The binder covers a patch of a type II secretion system protein from Campylobacterota that has two neighboring parts. One is a loop near the target's N terminus, with the helices on either side of it. The other is a later helix offering both acidic and small nonpolar side chains, followed by a lysine-bearing loop and a strand. The binder, a 93-residue minibinder, meets this surface with a four-stranded sheet and a loop.

Target sequence: MHLELTPEALLIQLGYSQTPQTLNQIKDIIANTDGFEKFSPHLPSFNDALAVEKGYIAMSNSENYLKIKCNEDSSADNLSAFNKIVNHWADKYKLNLKKVDNKNTYYILGHI

Starting design: MREEIRKFAEEVKKELKKIGIDLISHQYPAPKGKALLLKIFLYHVDNPLNPLGLWIKIKDRKIDDSWFIGGKDDEEIKKIAKEIKERLEKLLN

Computed backbone of the complex, before any changes:
């Protein structure tokens, strides 16, 4: 099924309510992220794949990017599997990622 | 089972709105149809950028696993989330 992913629909898929605050933030992220439309249709399935290893996608409030995070209390094996999932999807959908030093976090900077 | 969980989530959402907390839920069936991932997100209505997620794996009408996403410094919402999980366990039994 192919659906156009509006800012409103994306918010709900990521677990945010539709308020002026959340709509402004997701719109800012979309505007700040090169090639967002090229990978955004895959974000729900990516988010589902991340959940196997307790990972998730969230909005960054400060950097105007989506971020990919893993639960802080994850085991070393869980983190290794999480990183493999992230790198696999980044390669598959040509994501430009920036890993945050000393955190289980990547920013999605855009499409390659 | 999915409809009874949907109705449960709507009931809880109405209760929480009275105390300034909102709830969003999504249900994701496993490819083989034997398990369900329930994603519950809770947030203070005045701070919607910082939801607490409670994600629950349900298998054979039992909670197989659950974990928190975000919200690590919000003990009030964590307590509410744990109560929701307990109520869900009773619903499924």
């Amino acid at each position: 099924m192919h659906l156009e992913l509006t800012p409103e629909a994306l918010l709900i898929q990521l677990g945010y309510s539709q308020t002026p605050q959340t709509l402004n933030q997701i719109k800012d992220i979309i505007a700040n992220t090169d090639g967002f439309e090229k990978f955004s249709p895959h974000l729900p399935s990516f988010n589902d794949a991340l959940a196997v290893e307790k990972g998730y996608i969230a909005m960054s409030n400060s950097e105007n990017y989506l971020k990919i995070k893993c639960n802080e209390d994850s085991s070393a094996d869980n983190l290794s599997a999480f990183n493999k999932i992230v790198n696999h999807w980044a390669d598959k959908y040509k994501l430009n990622l920036k890993k945050v030093d000393n955190k289980n976090t990547y920013y999605i900077l855009g499409h390659i | 089972m999915r409809e009874e969980i949907r109705k449960f989530a709507e009931e809880v959402k109405k209760e929480l709105k009275k105390i300034g907390i909102d709830l969003i839920s999504h249900q994701y069936p496993a490819p083989k149809g034997k398990a369900l991932l329930l994603k519950i997100f809770l947030y203070h209505v005045d701070n919607p950028l910082n939801p607490l997620g409670l994600w629950i794996k349900i298998k054979d009408r039992k909670i197989d696993d659950s974990w928190f996403i975000g919200g690590k410094d919000d003990e009030e919402i964590k307590k509410i989330a744990k109560e929701i999980k307990e109520r869900l366990e009773k619903l499924l039994n």

Every effect on binding described here comes from a computed assessment of the interface, and none has been measured in the laboratory. Each variant is made from the best design so far, called the reference, and compared with it. Swaps are always in the binder, and the starting design is the first reference.

L49I changes a loop leucine that rests against the target's Thr22, Gln25 and Asn61. The variant ranks far worse, and the prediction cannot place it on the target with confidence. Isoleucine matches leucine in size and is just as nonpolar, but it branches closer to the backbone, which suggests that this spot is sensitive to shape.

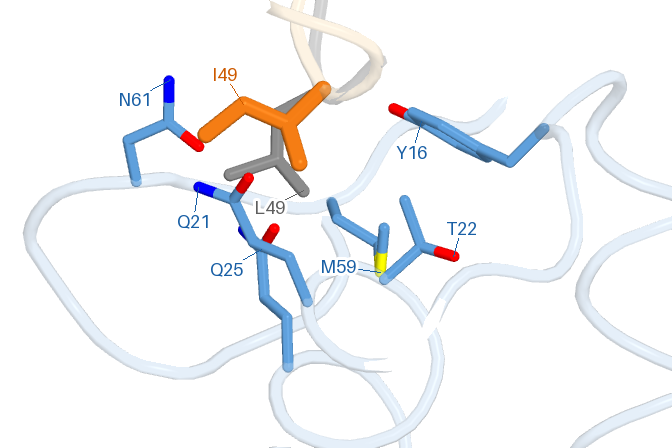
L49I, with the old side chain in gray, the new one in orange and target residues, including Thr22, Gln25 and Asn61, in blue. Dashes in these pictures mark polar contacts in a single prediction; the discussion ignores those that don't recur across predictions.

I24L and F41T come together. Ile24, on the binder's first strand, touches the target's Ser17, while Phe41, on the second, lies over the target's Leu14 and Gly15. The pair is predicted to weaken binding greatly. No reliable bound arrangement emerges, and this variant alone cannot divide the loss between the swaps.

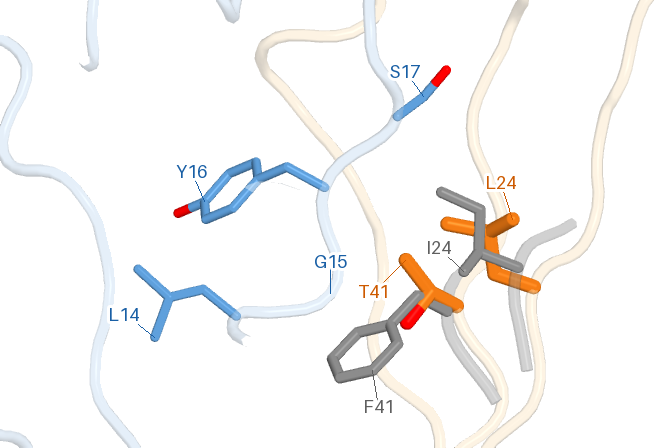
I24L and F41T beside target residues Leu14, Gly15, Tyr16 and Ser17.

F41I replaces the ring over the target's Leu14 and Gly15 with a branched aliphatic side chain. The result is a much poorer predicted binder whose position on the target is uncertain. Glycine leaves the target's backbone exposed, and a flat ring probably covers it in a way that isoleucine cannot.

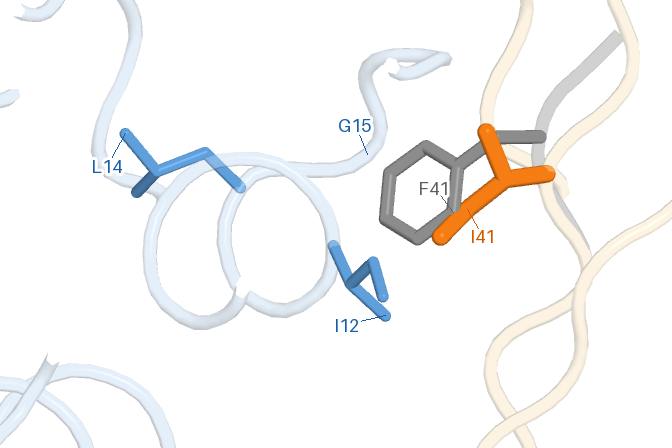
F41I with the target's Ile12, Leu14 and Gly15.

F41T, now by itself, puts a small polar residue at the same contact with the target's Leu14 and Gly15. It ranks worse, again without a dependable pose, plausibly because threonine covers too little surface. The drop is smaller than when I24L accompanies it, hinting that the leucine has a cost of its own.

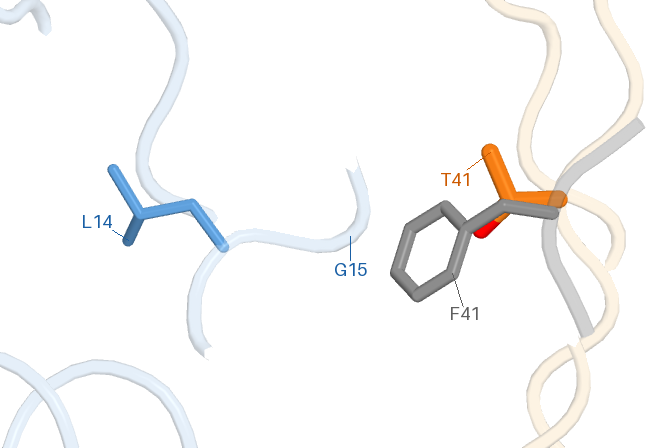
F41T with the target's Leu14 and Gly15.

F41V offers the target's Leu14 and Gly15 a nonpolar side chain shaped like threonine in place of the ring. This is predicted to diminish binding sharply, and the docking is unresolved. Isoleucine, threonine and valine all suit a strand, so their shared shortcoming is more likely the missing reach and flat face of phenylalanine.

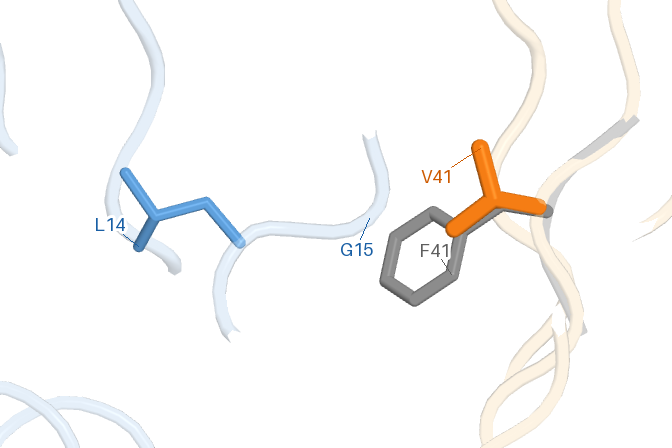
F41V laid onto the reference's pose, with the target's Leu14 and Gly15.

Y28Q alters a first-strand tyrosine that only grazes the target's Gln13 and Asp48. The variant ranks far better and becomes the reference. Gln28 lies against the target's Asp48 and hydrogen-bonds to its backbone, and the binder's Pro31 comes into contact with the target's Val52. A slim, flexible side chain ending in an amide seems able to reach a backbone group that the bulky ring does not engage.

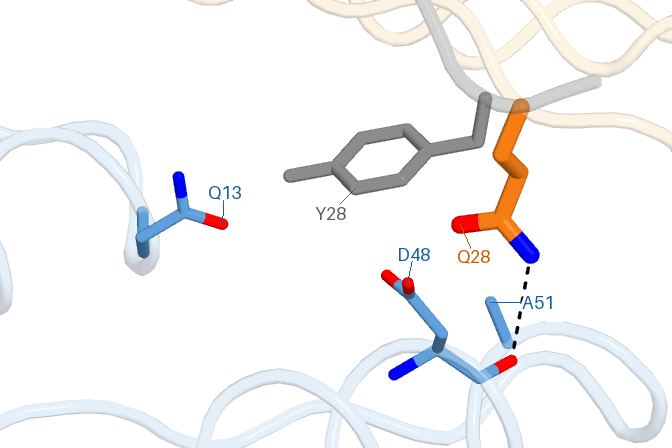
Y28Q among target residues Gln13, Asp48 and Ala51.

A30V enlarges a first-strand residue that has no lasting contact with the target. The swap is predicted to strengthen binding and is carried forward. Val30 makes no steady contact either, but the binder's Leu37 now meets the target's Ala51, while Pro31 leaves the target's Val52. The benefit may be indirect, since valine favors strand geometry and could steady this part of the sheet.

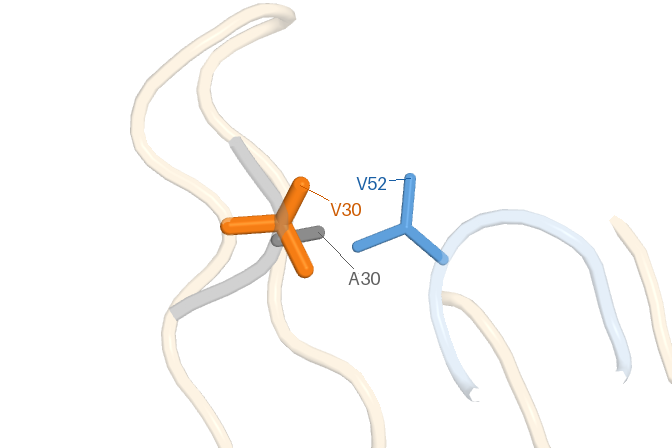
A30V and the target's Val52.

D65I exchanges a fourth-strand aspartate, salt-bridged to the target's Lys54, for a nonpolar residue. The variant is a far poorer predicted binder, with no trustworthy placement. Isoleucine cannot pair with the lysine's positive charge, which is the likeliest cause.

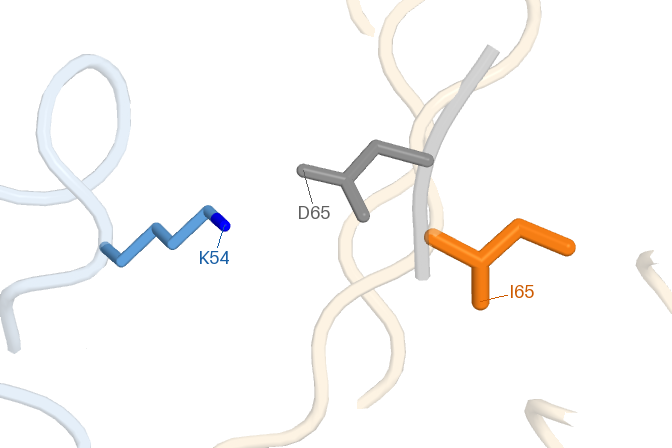
D65I and the target's Lys54.

N50D puts a negative charge on a loop residue that just brushes the target's Asn61. Predicted binding is essentially unchanged, and the reference keeps Asn50. The aspartate touches the same target residue just as lightly, so the position probably lies too far out for this difference to matter.

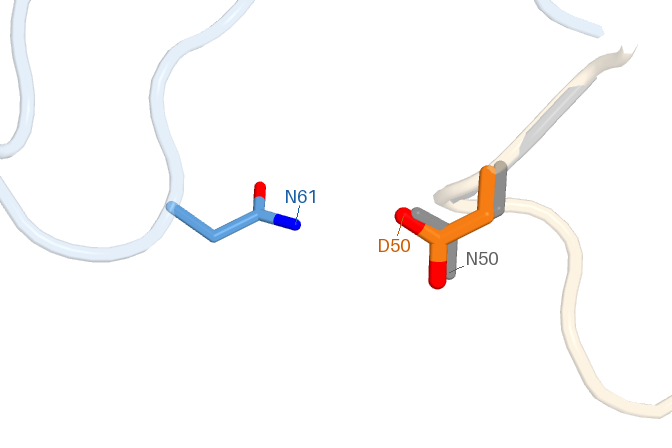
N50D and the target's Asn61.

L49P returns to the loop leucine, which in the current reference contacts the target's Gln21, Thr22, Gln25 and Asn61. It ranks worse. Of those partners, proline keeps only Gln21. Its ring folds back onto the backbone and presumably lacks leucine's reach; like isoleucine, it holds its bulk closer to the main chain.

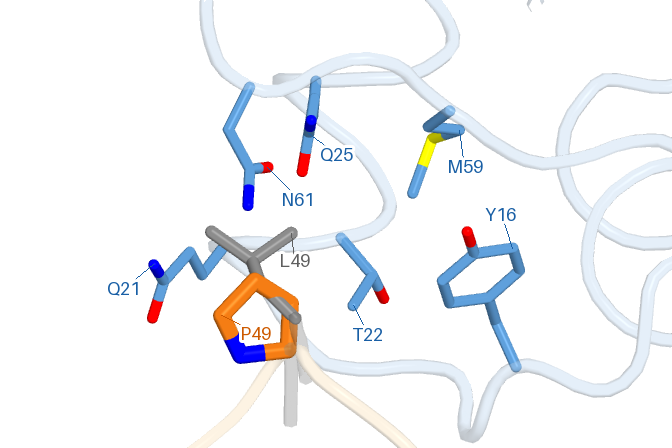
L49P with target residues including Gln21, Thr22, Gln25 and Asn61.

I24R and Q28K add positive charges to the first strand, where Ile24 touches the target's Ser17 and Gln28 bonds to the backbone of the target's Asp48. Together they are predicted to weaken binding severely. Arg24 still touches that serine, and Lys28 trades the backbone bond for a salt bridge with the aspartate. The binder also loses the packing of His26 on target Ile12 and of Leu37 on target Ala51, along with the hydrogen bond from Tyr43 to target Ser17. The new charge pair apparently cannot offset these losses, though neither swap can be singled out.

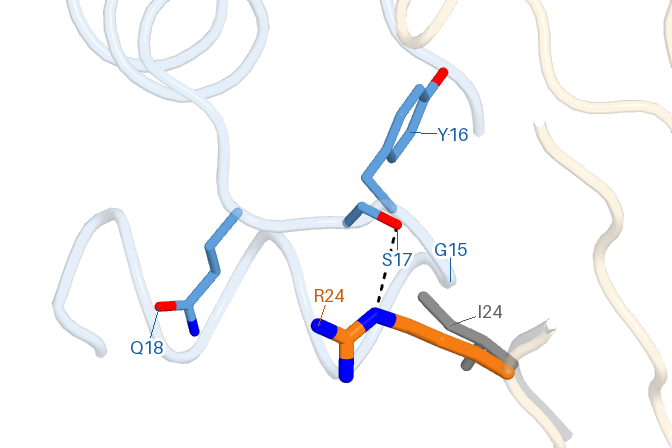
The I24R swap with the target's Gly15, Tyr16, Ser17 and Gln18.

Q28F puts a ring where glutamine bonds to the backbone of the target's Asp48. This variant ranks far worse. Phe28 still leans on the aspartate but cannot hydrogen-bond to it, and the target's Asn71 now touches the binder's Ile69 instead of Trp67. Taken with the original tyrosine, this suggests that the polar bond matters more here than bulk.

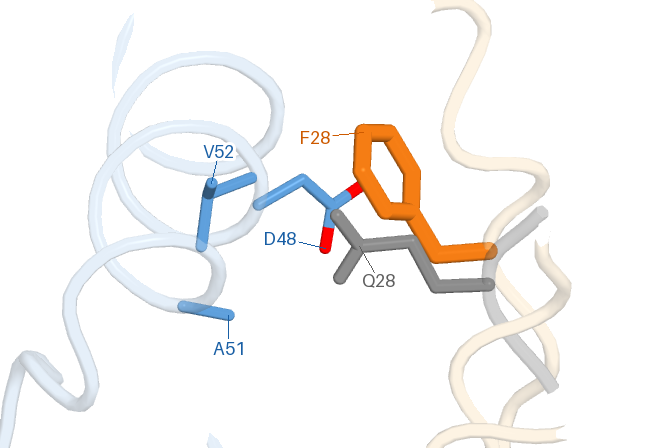
Q28F beside the target's Asp48, Ala51 and Val52.

W67Q replaces a fourth-strand tryptophan that lies against the target's Lys54 and Asn71. A large weakening of binding is predicted, and the complex has no well-defined arrangement. Tryptophan's broad ring system is a good surface for lysine's long side chain to rest on, and glutamine probably offers too little in its place.

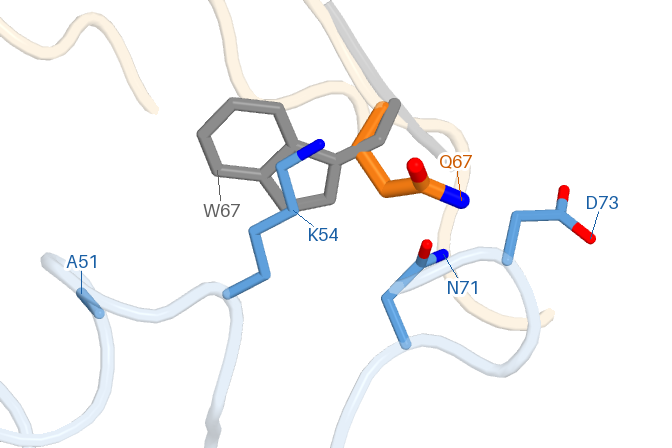
W67Q laid onto the reference's pose, with the target's Ala51, Lys54, Asn71 and Asp73.

W55Y changes the third-strand tryptophan that sits against the target's Ala51 and Tyr56. It is predicted to boost binding, and Tyr55 joins the reference. The tyrosine only skims those same residues, so the contacts do not explain the gain. One possibility is that a smaller ring lets the surrounding sheet settle more comfortably.

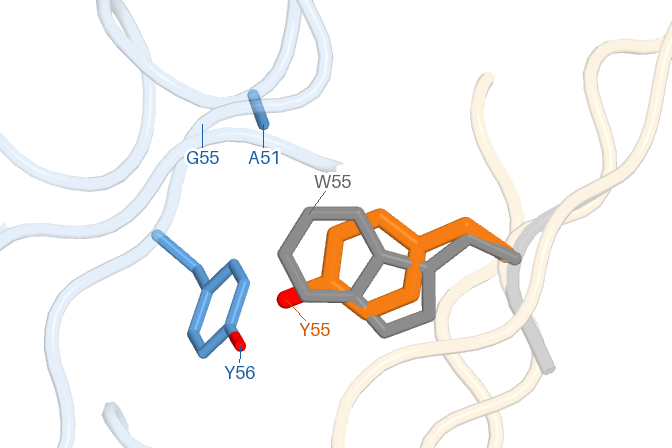
W55Y with the target's Ala51, Gly55 and Tyr56.

Y43S shortens a second-strand tyrosine that both touches and hydrogen-bonds to the target's Ser17. The variant is a much poorer predicted binder. Ser43 itself is well engaged, with hydrogen bonds to the target's Gly15 backbone and Ser17 and packing against Tyr16 and Ser17, and the binder's Lys32 reaches target Val52. However, Ile24 parts from the target's Tyr16 and Ser17, and Gln28 loses its bond to the backbone of target Asp48. Drawing the short serine close may pull more valuable contacts apart.

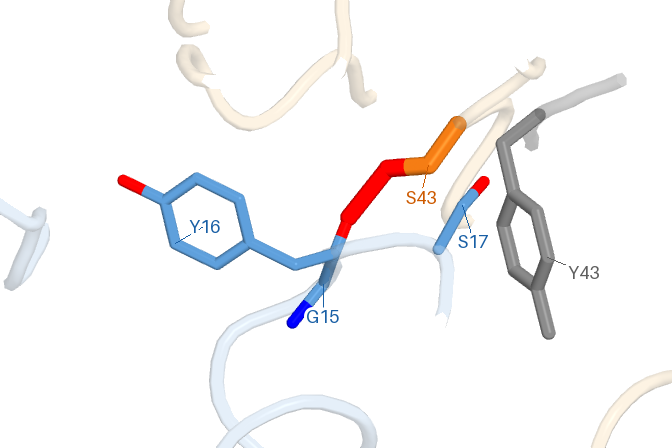
Y43S, with the reference binder laid onto the variant's pose, near the target's Gly15, Tyr16 and Ser17.

G33E and Y43S combine that same swap beside the target's Ser17 with a change to a loop glycine that has no persistent target contact. This variant ranks better, and both swaps are carried forward. Glu33 lightly touches the target's Val52, and Ser43 only grazes the target's Ser17, where the binder's Asp22 now supplies packing and a hydrogen bond. Leu49 loses its contact with target Gln21. Comparison with Y43S alone shows that G33E makes the difference when Ser43 is present. Its own faint contact hardly accounts for that, so it may act by changing the loop's shape or the binder's seating.

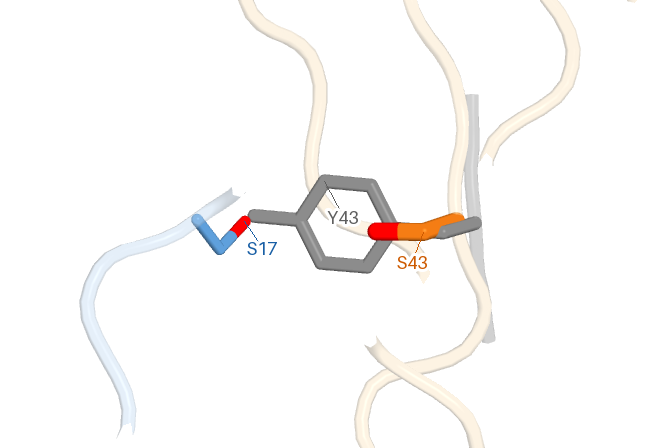
The Y43S swap of the paired variant, with the target's Ser17.

S43N lengthens the serine that now sits at the fringe of the target's Ser17. The ranking stays about level, and Ser43 remains in the reference. Asn43 hydrogen-bonds to the target's backbone at Gly15 and Ser17 and rests against Tyr16 and Ser17. Ile24 adds a contact with target Gly15 and Leu49 regains target Gln21, while Pro48 loses target Thr22. The added hydrogen bonds may do little more than repay the cost of taking polar groups out of water.

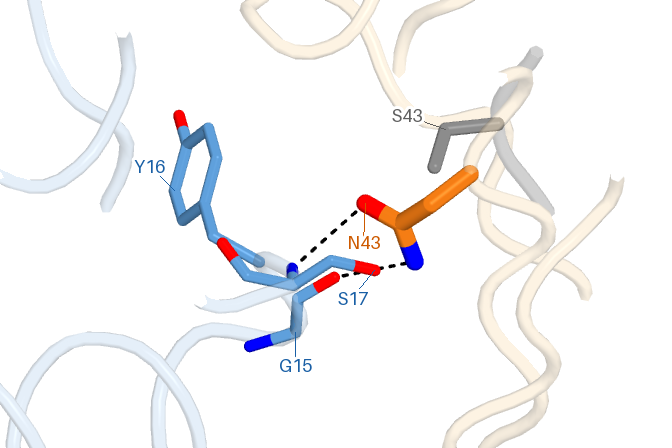
S43N with the target's Gly15, Tyr16 and Ser17.

Q28N keeps the amide that bonds to the backbone of the target's Asp48 but carries it on a chain one carbon shorter. It is predicted to diminish binding greatly. Asn28 has no stable target contact, and the binder shifts so that its Gln27 meets the aspartate instead. Asp22 comes away from target Ser17, and Ile24 from target Ile12. The amide seems useful only with glutamine's reach.

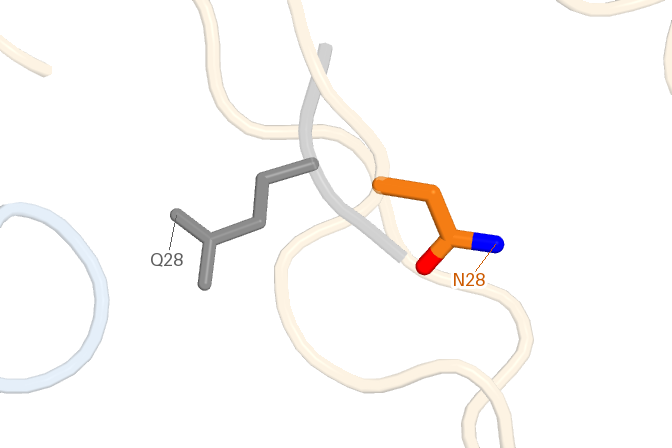
Q28N, with the reference binder laid onto the variant's pose and no target residue near enough to be drawn.

D65L substitutes leucine for the aspartate paired with the target's Lys54. The variant ranks far worse and cannot be docked with any certainty. Leucine and isoleucine branch differently yet fare alike, which points to the lost salt bridge more than to side-chain shape.

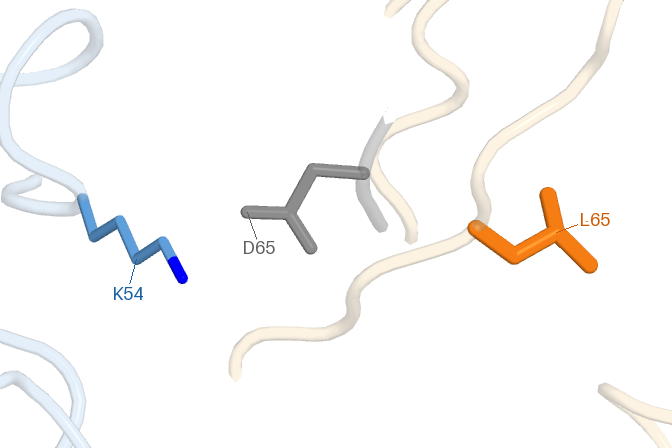
D65L laid onto the reference's pose, with the target's Lys54.

The best design overall is the reference reached with G33E and Y43S, which also carries Y28Q, A30V and W55Y. It ranks far better than the starting design, and its interface is predicted with confidence.

Final design: MREEIRKFAEEVKKELKKIGIDLISHQQPVPKEKALLLKIFLSHVDNPLNPLGLYIKIKDRKIDDSWFIGGKDDEEIKKIAKEIKERLEKLLN

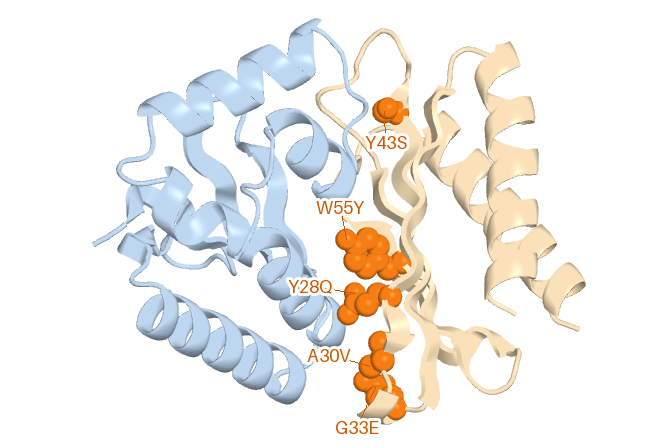
The whole final complex, with the target in pale blue, the binder in pale orange and the side chains that differ from the start as orange spheres.

Against the target's N-terminal loop and helices, the predictions favor nonpolar side chains of particular shapes: a flat phenylalanine at binder position 41 over the target's Leu14 and Gly15, and a leucine at position 49 reaching the target's Thr22, Gln25 and Asn61. On the other part of the patch, they favor glutamine at position 28, long enough to hydrogen-bond to the backbone of the target's Asp48, and both an aspartate at 65 and a tryptophan at 67 around the target's Lys54. The modelled interface also includes His26 bonding to the backbone of target Ile12, Lys39 paired with target Asp48, Pro48 and Pro51 against the N-terminal region, and Ile69 on target Tyr56, although no variant tests these positions.

Around those anchors, the predictions prefer tyrosine to tryptophan at binder position 55 and valine to alanine at 30. A small polar residue at 43 is accepted alongside Glu33, and position 50 takes asparagine or aspartate equally well. Ile24 is safest kept, though it is only ever changed together with another residue. The changes predicted to cost binding are small or branched replacements for the ring at 41, isoleucine or proline at 49, a ring or a shorter amide at 28, a nonpolar residue at 65, glutamine at 67, and serine at 43 while position 33 is still glycine.